Nanobody swaps against Brugia malayi cystatin cpi-1

The target is cystatin cpi-1 from Brugia malayi: REIRLSRATYNEDDEEIQEVAEKAMEQVNDQTRYRNLYKLVRVISAQTQVVAGIKYYLTILAAPTTCRKGAVGMNPMKCTIDSSKPTKQFKIEVWSAPWQNTFKVTLT

The starting binder is this nanobody, numbered sequentially rather than by an antibody scheme: EVQLVESGGGLVQPGRSLTLSCAASGFTFSRFAMGWYRQAPGKQRELVAAIHGGFTLLADSVKGRFTISRDNAKNSIYLQMNSLRPEDTALYYCAAARVVTLTEYWGQGTQVTVSS

The predicted pose of the binder on its target:
């Protein structure tokens, strides 16, 4: 049963928020059709909600890298940003329910 | 070594109050979501209260009676239980979870018995 309460606002520089956003990029790359991997630049805003786990509402800024998709397992954070191409914003929901072994990203 | 140690359980009369404590060690406390769960005999374990950052959640069955709080300096969370009822009788567990790695830890539990 989902229990919905008011959302809490997090500091965008919070280390947990950074880690969540970085992990979420795996699924963002999987769910988009760009040829190159995108990597996190920064979190623009973050909110959380306690439900059956934690739901994160993030607006993130990401940049294309010189790494091509198809290098499965490559860490995007080790890829060099392609500064010749524009950054992009993504609005995402991340639902983490450790007691259900769930970490799910939805582009919104 | 990760440890969650609950204390403060006991036998109390209906309508009385009890404060549970959970002391944590072996991890960076401020980075974990923390919660209290309870399990009565023959029932599934259920969430009672959770706290993450400054945000708190209480199960509907305990709203208005229970309060959860967190003291990061003492690596502890607390459950203040007021107006206790026989239905609150259960083994109460402290739980911690790091949402990025999906790592979870559980305490051994502290018994709360509400009876005349």
């Amino acid at each position: 049963r989902e229990i919905r309460l008011s959302r809490a606002t997090y500091n965008e520089d919070d280390e947990e928020i950074q880690e969540v956003a970085e992990k979420a990029m795996e699924q963002v790359n999987d769910q988009t059709r760009y040829r190159n991997l995108y990597k996190l630049v920064r979190v623009i805003s973050a909110q959380t909600q306690v439900v059956a786990g934690i739901k994160y509402y993030l607006t993130i800024l990401a940049a294309p890298t010189t790494c091509r998709k198809g290098a499965v397992g490559m860490n995007p954070m080790k890829c060099t940003i392609d500064s010749s191409k524009p950054t992009k914003q993504f609005k995402i929901e991340v639902w983490s329910a450790p007691w259900q072994n769930t970490f799910k990203v939805t582009l919104t | 070594e990760v440890q969650l140690v609950e204390s403060g359980g006991g036998l109390v009369q209906p309508g009385r109050s009890l404060t549970l404590s959970c002391a944590a060690s072996g991890f960076t406390f401020s980075r974990f979501a923390m919660g209290w769960y309870r399990q009565a005999p023959g029932k599934q374990r259920e969430l009672v209260a959770a706290i993450h950052g400054g945000f708190t959640l209480l199960a509907d069955s305990v709203k208005g009676r229970f309060t959860i709080s967190r003291d990061n300096a003492k690596n502890s969370i607390y459950l203040q239980m007021n107006s206790l009822r026989p239905e609150d009788t259960a083994l109460y567990y402290c739980a911690a979870a790091r949402v990025v790695t999906l790592t979870e830890y559980w305490g051994q539990g502290t018994q709360v018995t509400v009876s005349s």

All structures and binding outcomes here are computed, not measured.

Trial 1. Would F55→M, in the binder's CDR2, be expected to loosen its hold on the target or tighten it?

Result: Neither; predicted binding is about the same. The binder cannot be placed reliably on the target with either the aromatic ring or the flexible methionine, so there are no contacts to compare. The starting design remains the baseline.

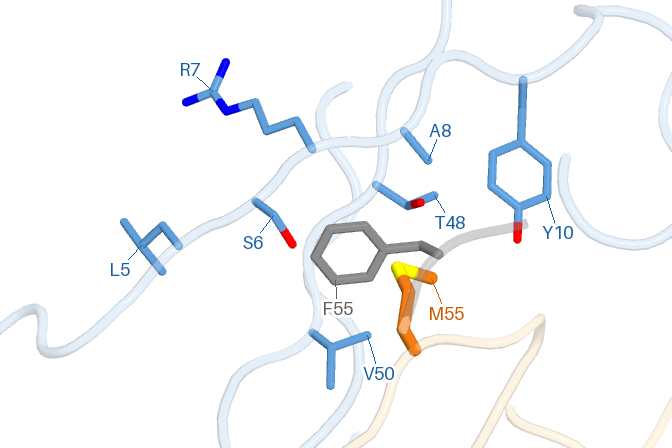
F55→M near target A8, T48 and V50, with the old side chain gray, the new one orange and target residues blue. Throughout, dashed lines are the polar contacts of just the one model drawn; the text follows the consensus of the predictions, so the two can differ.

Trial 2. How does predicted affinity respond to V99→P in CDR3?

Result: It holds steady. Proline restricts the backbone of a loop, but the binder's placement is uncertain both before and after the swap, which is set aside.

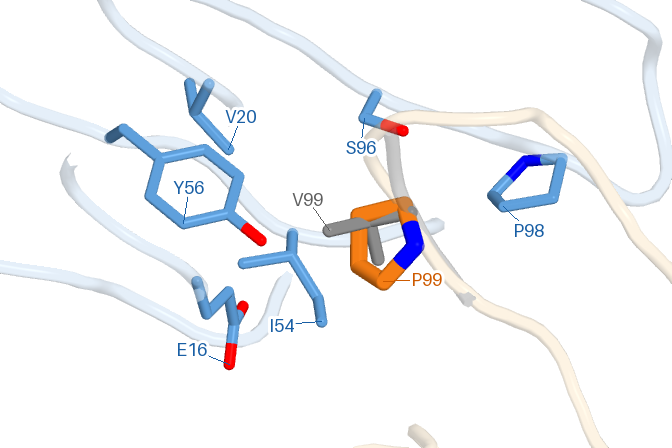
V99→P with target E16, I54, Y56 and S96.

Trial 3. Which label fits G53→R in CDR2: beneficial, detrimental or neutral?

Result: Beneficial, as predicted binding improves. With glycine, which has no side chain, the binder has no dependable placement. Arginine lies against target Y10 and forms salt bridges with target D14 and E16. A long, positive side chain reaching this acidic patch plausibly anchors the binder. R53 joins the baseline.

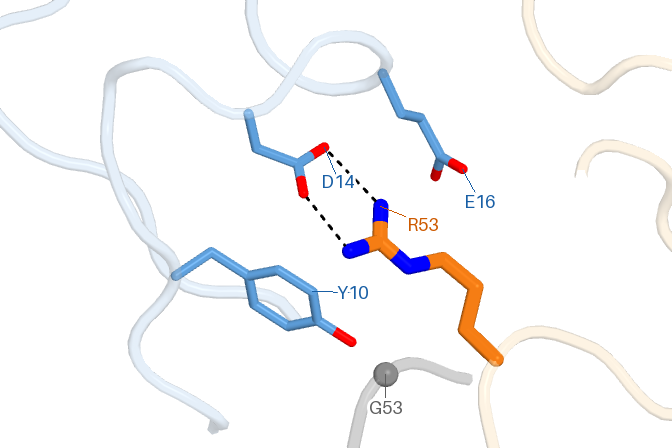
G53→R with target Y10, D14 and E16.

Trial 4. Is the A97→R variant, in CDR3, worth pursuing for binding?

Result: Not for binding, which is predicted to be about the same. Alanine already touches target P98. Arginine keeps that contact, hydrogen-bonds to the same residue's backbone and reaches target W99. Among other shifts, binder L47 gains contact with W99 while binder Y37 loses it. The added contacts bring no clear advantage, and A97 stays.

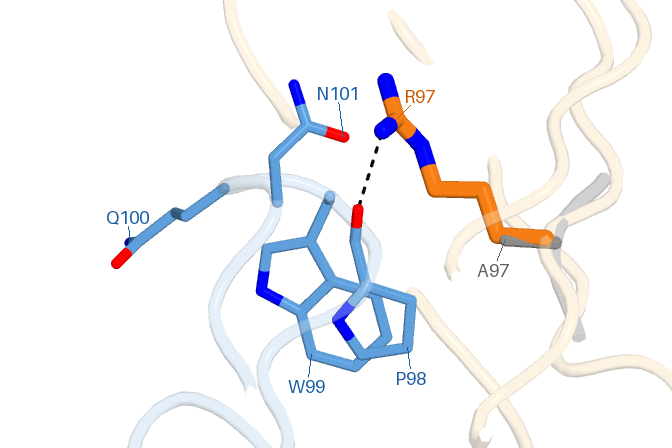
A97→R beside target P98, W99 and N101.

Trial 5. Hypothetically, would R31→K in CDR1 leave this a weaker binder or a stronger one?

Result: Neither, by prediction. Arginine forms salt bridges with E15 and E19 on the target's helix, whereas lysine pairs only with E15. Binder L102 also loses touch with target T102. Keeping a positive charge near the helix may be enough. The baseline is unchanged.

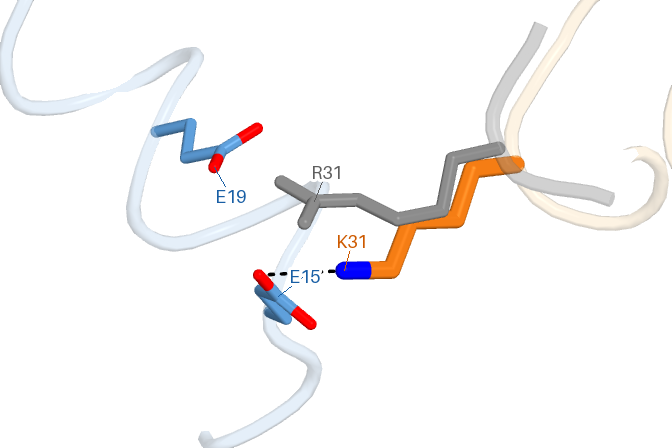
R31→K with target E15 and E19.

Trial 6. What happens to predicted affinity with R98→K in CDR3?

Result: It stays level. Both side chains form a salt bridge with target E19, so lysine's amine appears to do the same job as arginine's broader charged group. The swap is not kept.

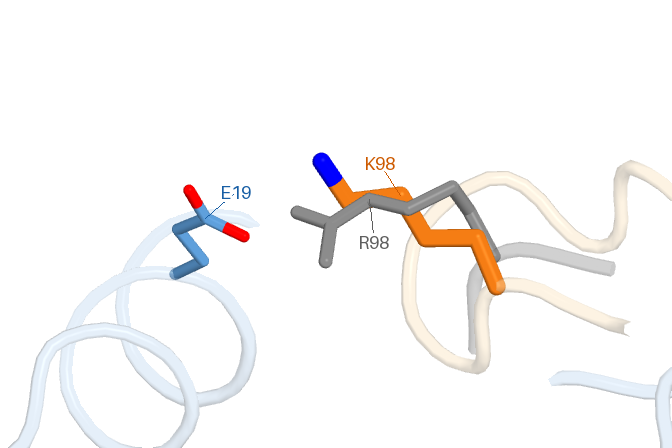
R98→K with target E19.

Trial 7. Taken together, are F55→M in CDR2 and R98→H and V99→P in CDR3 beneficial, detrimental or neutral?

Result: Beneficial for predicted binding. Where F55 rests on target V50 and I54, methionine extends across target A8, T48, Q49 and V50. H98 gives up the salt bridge to target E19 and only grazes that residue and target P98. P99 keeps valine's contact with target E16 and its backbone hydrogen bond to target S96, and adds target I54. Binder V100 gains a backbone hydrogen bond to target K23.

Better packing and a stiffer loop may outweigh the lost charge pair, but no single swap can take the credit. All three enter the baseline.

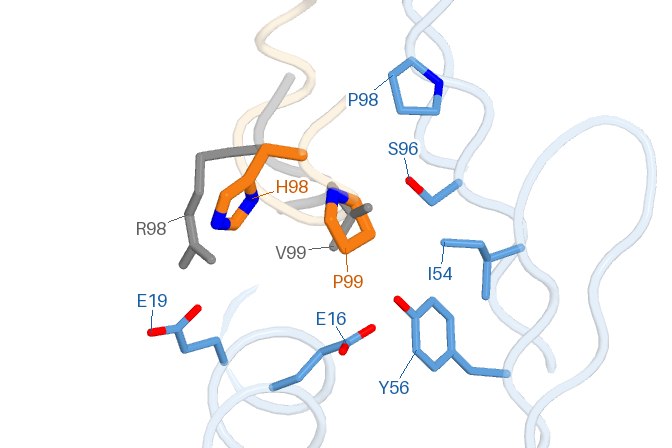
V99→P and R98→H with target E16, E19, I54 and S96.

Trial 8. Is a variant combining R31→K in CDR1, T56→P in CDR2 and E104→G in CDR3 worth pursuing?

Result: Not for binding; the prediction hardly moves. Position 31 trades a salt bridge with target E19 for one with E15. Proline loses threonine's faint contact with target V50, and glycine loses glutamate's packing against target W99. New contacts, including binder L47 with target A52 and binder L57 with target V50, may compensate. None of the swaps is kept.

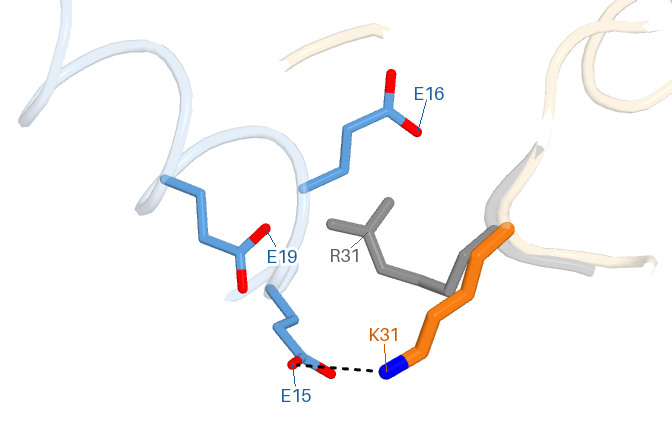
R31→K with target E15, E16 and E19.

Trial 9. Would A33→F in CDR1 be expected to weaken binding or strengthen it?

Result: Predicted binding strengthens. Alanine only brushes target I54 and W99, while phenylalanine packs against both and against target V50 and G53. Binder M55 also shifts from target T48 toward S6 and R7. The ring seems to suit this nonpolar surface, though its packing may not be the whole cause. F33 is carried forward.

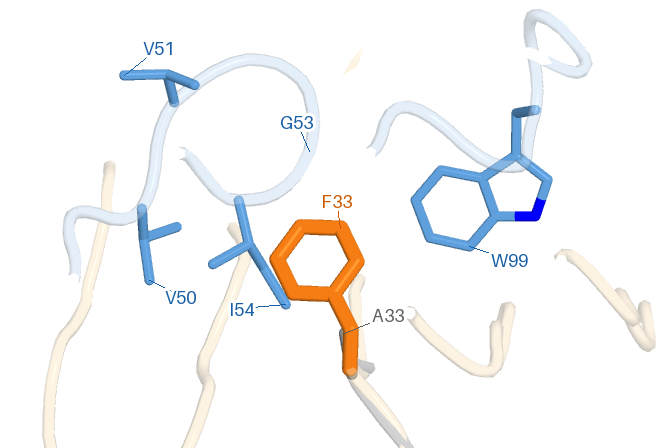
A33→F with target V50, G53, I54 and W99.

Trial 10. How does predicted affinity respond to L57→I in CDR2?

Result: It falls slightly. Leucine covers target V50 and V51, but isoleucine, which branches closer to the backbone, reaches only V50. Binder R31 also exchanges its salt bridge with target E15 for one with E16. A poorer fit at V51 may explain the small cost. L57 stays.

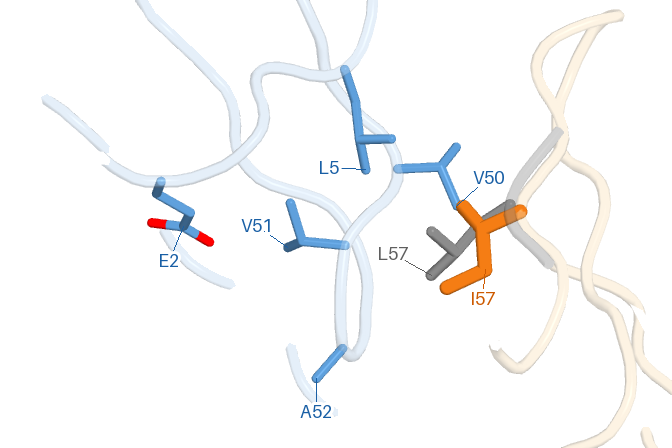
L57→I with target V50, V51 and A52.

Trial 11. Is V100→H in CDR3 best labelled beneficial, detrimental or neutral?

Result: Detrimental, with a large predicted loss. Valine sits against E19, V20 and K23 on the target's helix and makes a backbone hydrogen bond to K23. Histidine keeps all this, adding a hydrogen bond to target E19 and contact with target F103, so its own contacts do not explain the drop. Elsewhere, binder F33 loses target V50, and binder M55 loses target S6 and R7. The larger, more polar ring may disturb how the binder sits. V100 stays.

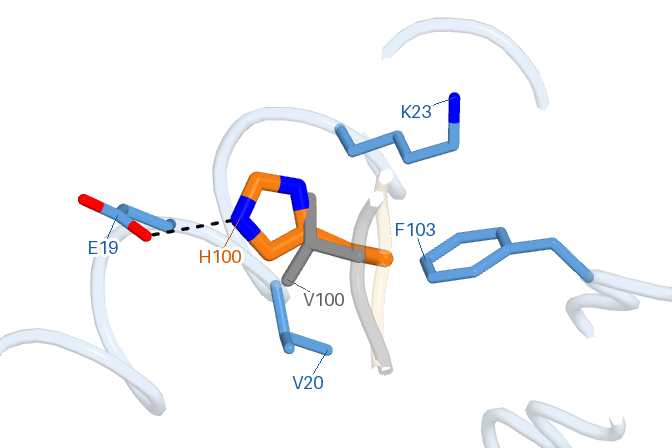
V100→H with target E19, V20, K23 and F103.

Trial 12. Is F33→L in CDR1, together with P99→Y and L102→V in CDR3, worth pursuing?

Result: No, it is predicted to bind worse. L33 retains target G53 and W99 but loses V50 and I54. Y99 keeps proline's contacts and also presses on target S96, while V102 meets target P98, N101 and F103 just as leucine does. Binder H52 stops packing against target E16. Lost coverage at position 33 or extra bulk at 99 could be responsible, and this trial cannot separate them. The baseline stands.

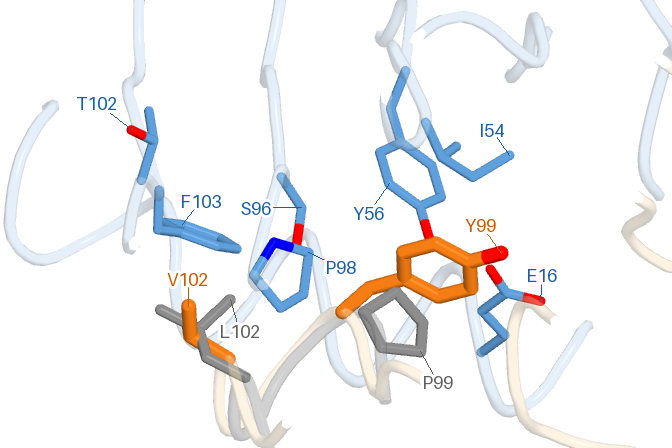
P99→Y and L102→V with target E16, S96, P98 and F103.

Trial 13. Hypothetically, would F33→S in CDR1 leave this nanobody less able to bind the target, or more?

Result: Neither, according to the prediction. Small, polar serine gives up the ring's packing on target V50, G53, I54 and W99, leaving only a light touch on I54. Binder D60 gains a hydrogen bond to the backbone of target R1, but the contacts do not explain why serine matches phenylalanine when alanine falls short. F33 stays, although a ring here is evidently not essential.

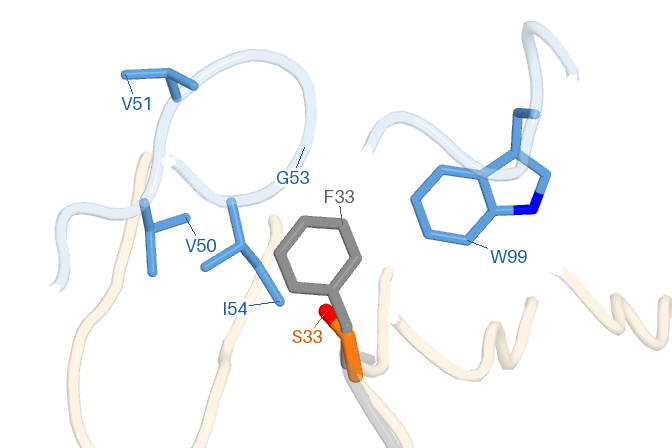
F33→S with target V50, G53, I54 and W99.

Trial 14. What does R31→K in CDR1 do to predicted affinity on the present baseline?

Result: Predicted affinity holds steady. Lysine again keeps the salt bridge to target E15 and loses the one to E19. As in trial 5, that second pairing appears dispensable. R31 remains.

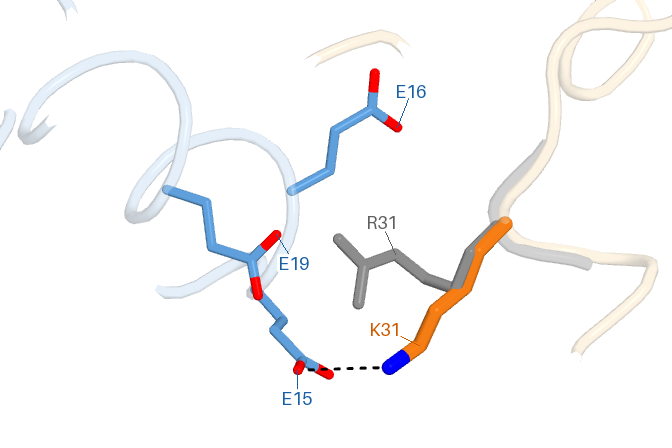
R31→K beside target E15, E16 and E19.

Trial 15. On its own, is P99→Y in CDR3 beneficial, detrimental or neutral?

Result: Detrimental to predicted binding. Proline nestles against target E16, I54 and Y56. Tyrosine keeps E16 and the backbone hydrogen bond to target S96, but leaves I54 and Y56 for the target helix, touching V20 and hydrogen-bonding to E19. Binder F33 loses target V50, and binder Y37 loses target W99. The ring may be too large for this spot, which could also account for trial 12. P99 stays.

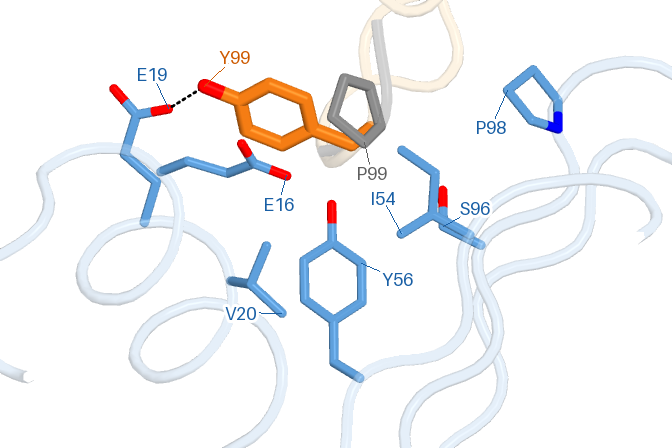
P99→Y with target E16, E19, V20, I54 and Y56.

Trial 16. Is L57→E in CDR2, combined with P99→V and E104→G in CDR3, worth pursuing?

Result: Not for binding, which is modelled as about unchanged. E57 preserves leucine's contacts with target V50 and V51 and adds a hydrogen bond to the backbone of target A52. V99 holds on to target E16 and S96 but loses I54 and Y56. G104 gives up packing and a hydrogen bond with target W99, while binder Y37 gains a hydrogen bond to that tryptophan. Gains and losses may cancel, and the baseline is retained.

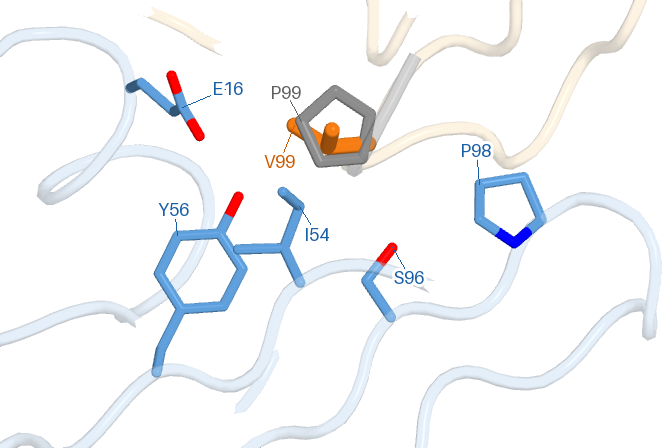
P99→V with target E16, I54, Y56 and S96.

Trial 17. Would R31→K and F33→A in CDR1, with L57→E in CDR2, be expected to help binding or hurt it?

Result: Predicted binding is slightly worse. K31 keeps only the salt bridge to target E15, and A33 merely skims target I54 and W99. E57 moves off target V50, keeps V51 and hydrogen-bonds to the backbone of A52. Binder M55 slides from target S6, R7 and A8 to T48 and Q49. A cost from returning to alanine would agree with trial 9, but it is not isolated here. No swap is kept.

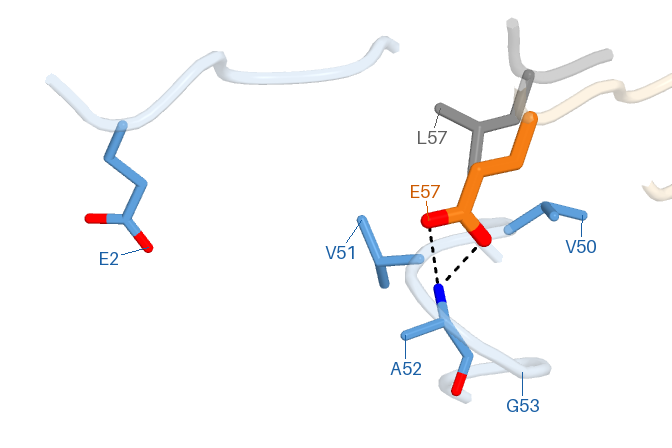
L57→E with target V50, V51 and A52.

Trial 18. How does predicted affinity respond to P99→K in CDR3?

Result: It falls. Lysine touches the same target residues as proline and forms no salt bridge with target E16, despite its charge. The losses lie elsewhere: binder V100's backbone hydrogen bond to target K23, binder H52's packing on target E16 and binder M55's on target A8. A long, flexible residue may unsettle a loop that prefers a compact one. P99 stays.

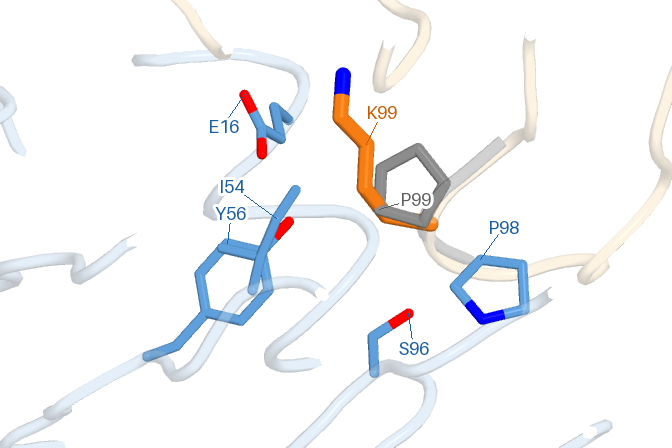
P99→K with target E16, I54, Y56 and S96.

Trial 19. Which label suits L57→K in CDR2: beneficial, detrimental or neutral?

Result: Neutral for predicted binding. Lysine covers target V50 and V51 as leucine does, presumably with the hydrocarbon part of its side chain. Set beside isoleucine's slight loss, this suggests that reach matters more here than charge. The baseline is unchanged.

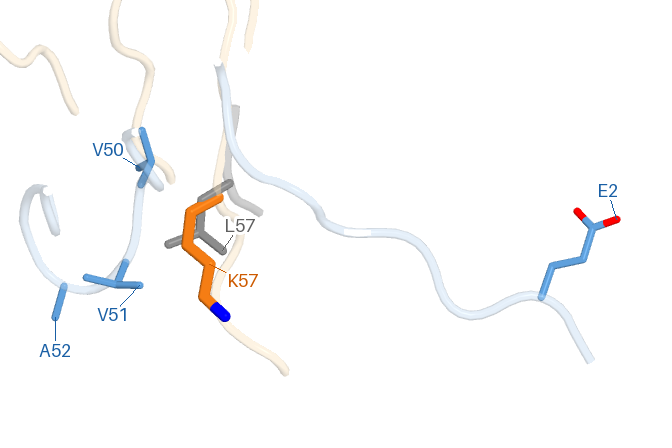
L57→K with target E2, V50 and V51.

The best design overall comes from trial 9. It carries A33→F, G53→R, F55→M, R98→H and V99→P, and is predicted to bind far better than the start, with moderate confidence in the modelled interface.

Its sequence is: EVQLVESGGGLVQPGRSLTLSCAASGFTFSRFFMGWYRQAPGKQRELVAAIHRGMTLLADSVKGRFTISRDNAKNSIYLQMNSLRPEDTALYYCAAAHPVTLTEYWGQGTQVTVSS

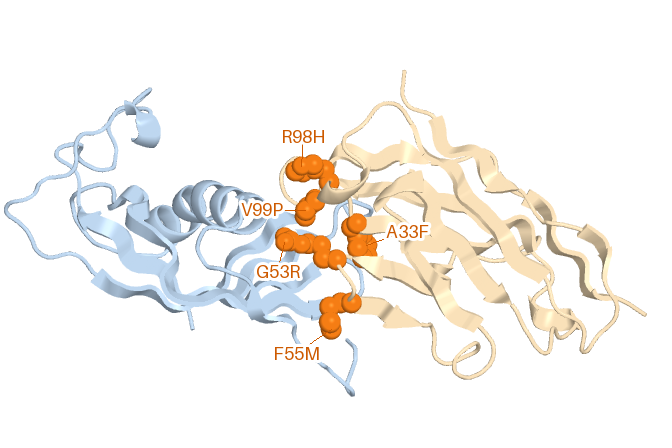
The whole final complex, with the target pale blue, the binder pale orange and side chains that differ from the start as orange spheres.

The predictions favor a binder that brings positive charge to the target's acidic residues and close packing to the nonpolar surface beside them. Arginine at binder position 53 pairs with target D14 and E16, while either arginine or lysine at 31 serves for target E15. In CDR3, they favor compact, nonpolar residues: proline at 99 against target E16, I54 and Y56, and valine at 100 against the helix, each also making a backbone hydrogen bond.

Binder F33, M55 and L57 cover the surface around target V50. Phenylalanine is favored over alanine at 33, though serine does about as well as the ring, and position 57 seems to need enough reach for both target V50 and V51. Binder F33, Y37, A95, A97, E104 and W106 surround target W99, with binder L102 nearby on target P98, N101 and F103, although most of these positions are not tested singly.

The predictions argue most strongly against histidine at 100, plainly against tyrosine or lysine at 99, and mildly against isoleucine at 57. At 99 and 100, they favor a compact fit even when a larger side chain offers an extra hydrogen bond.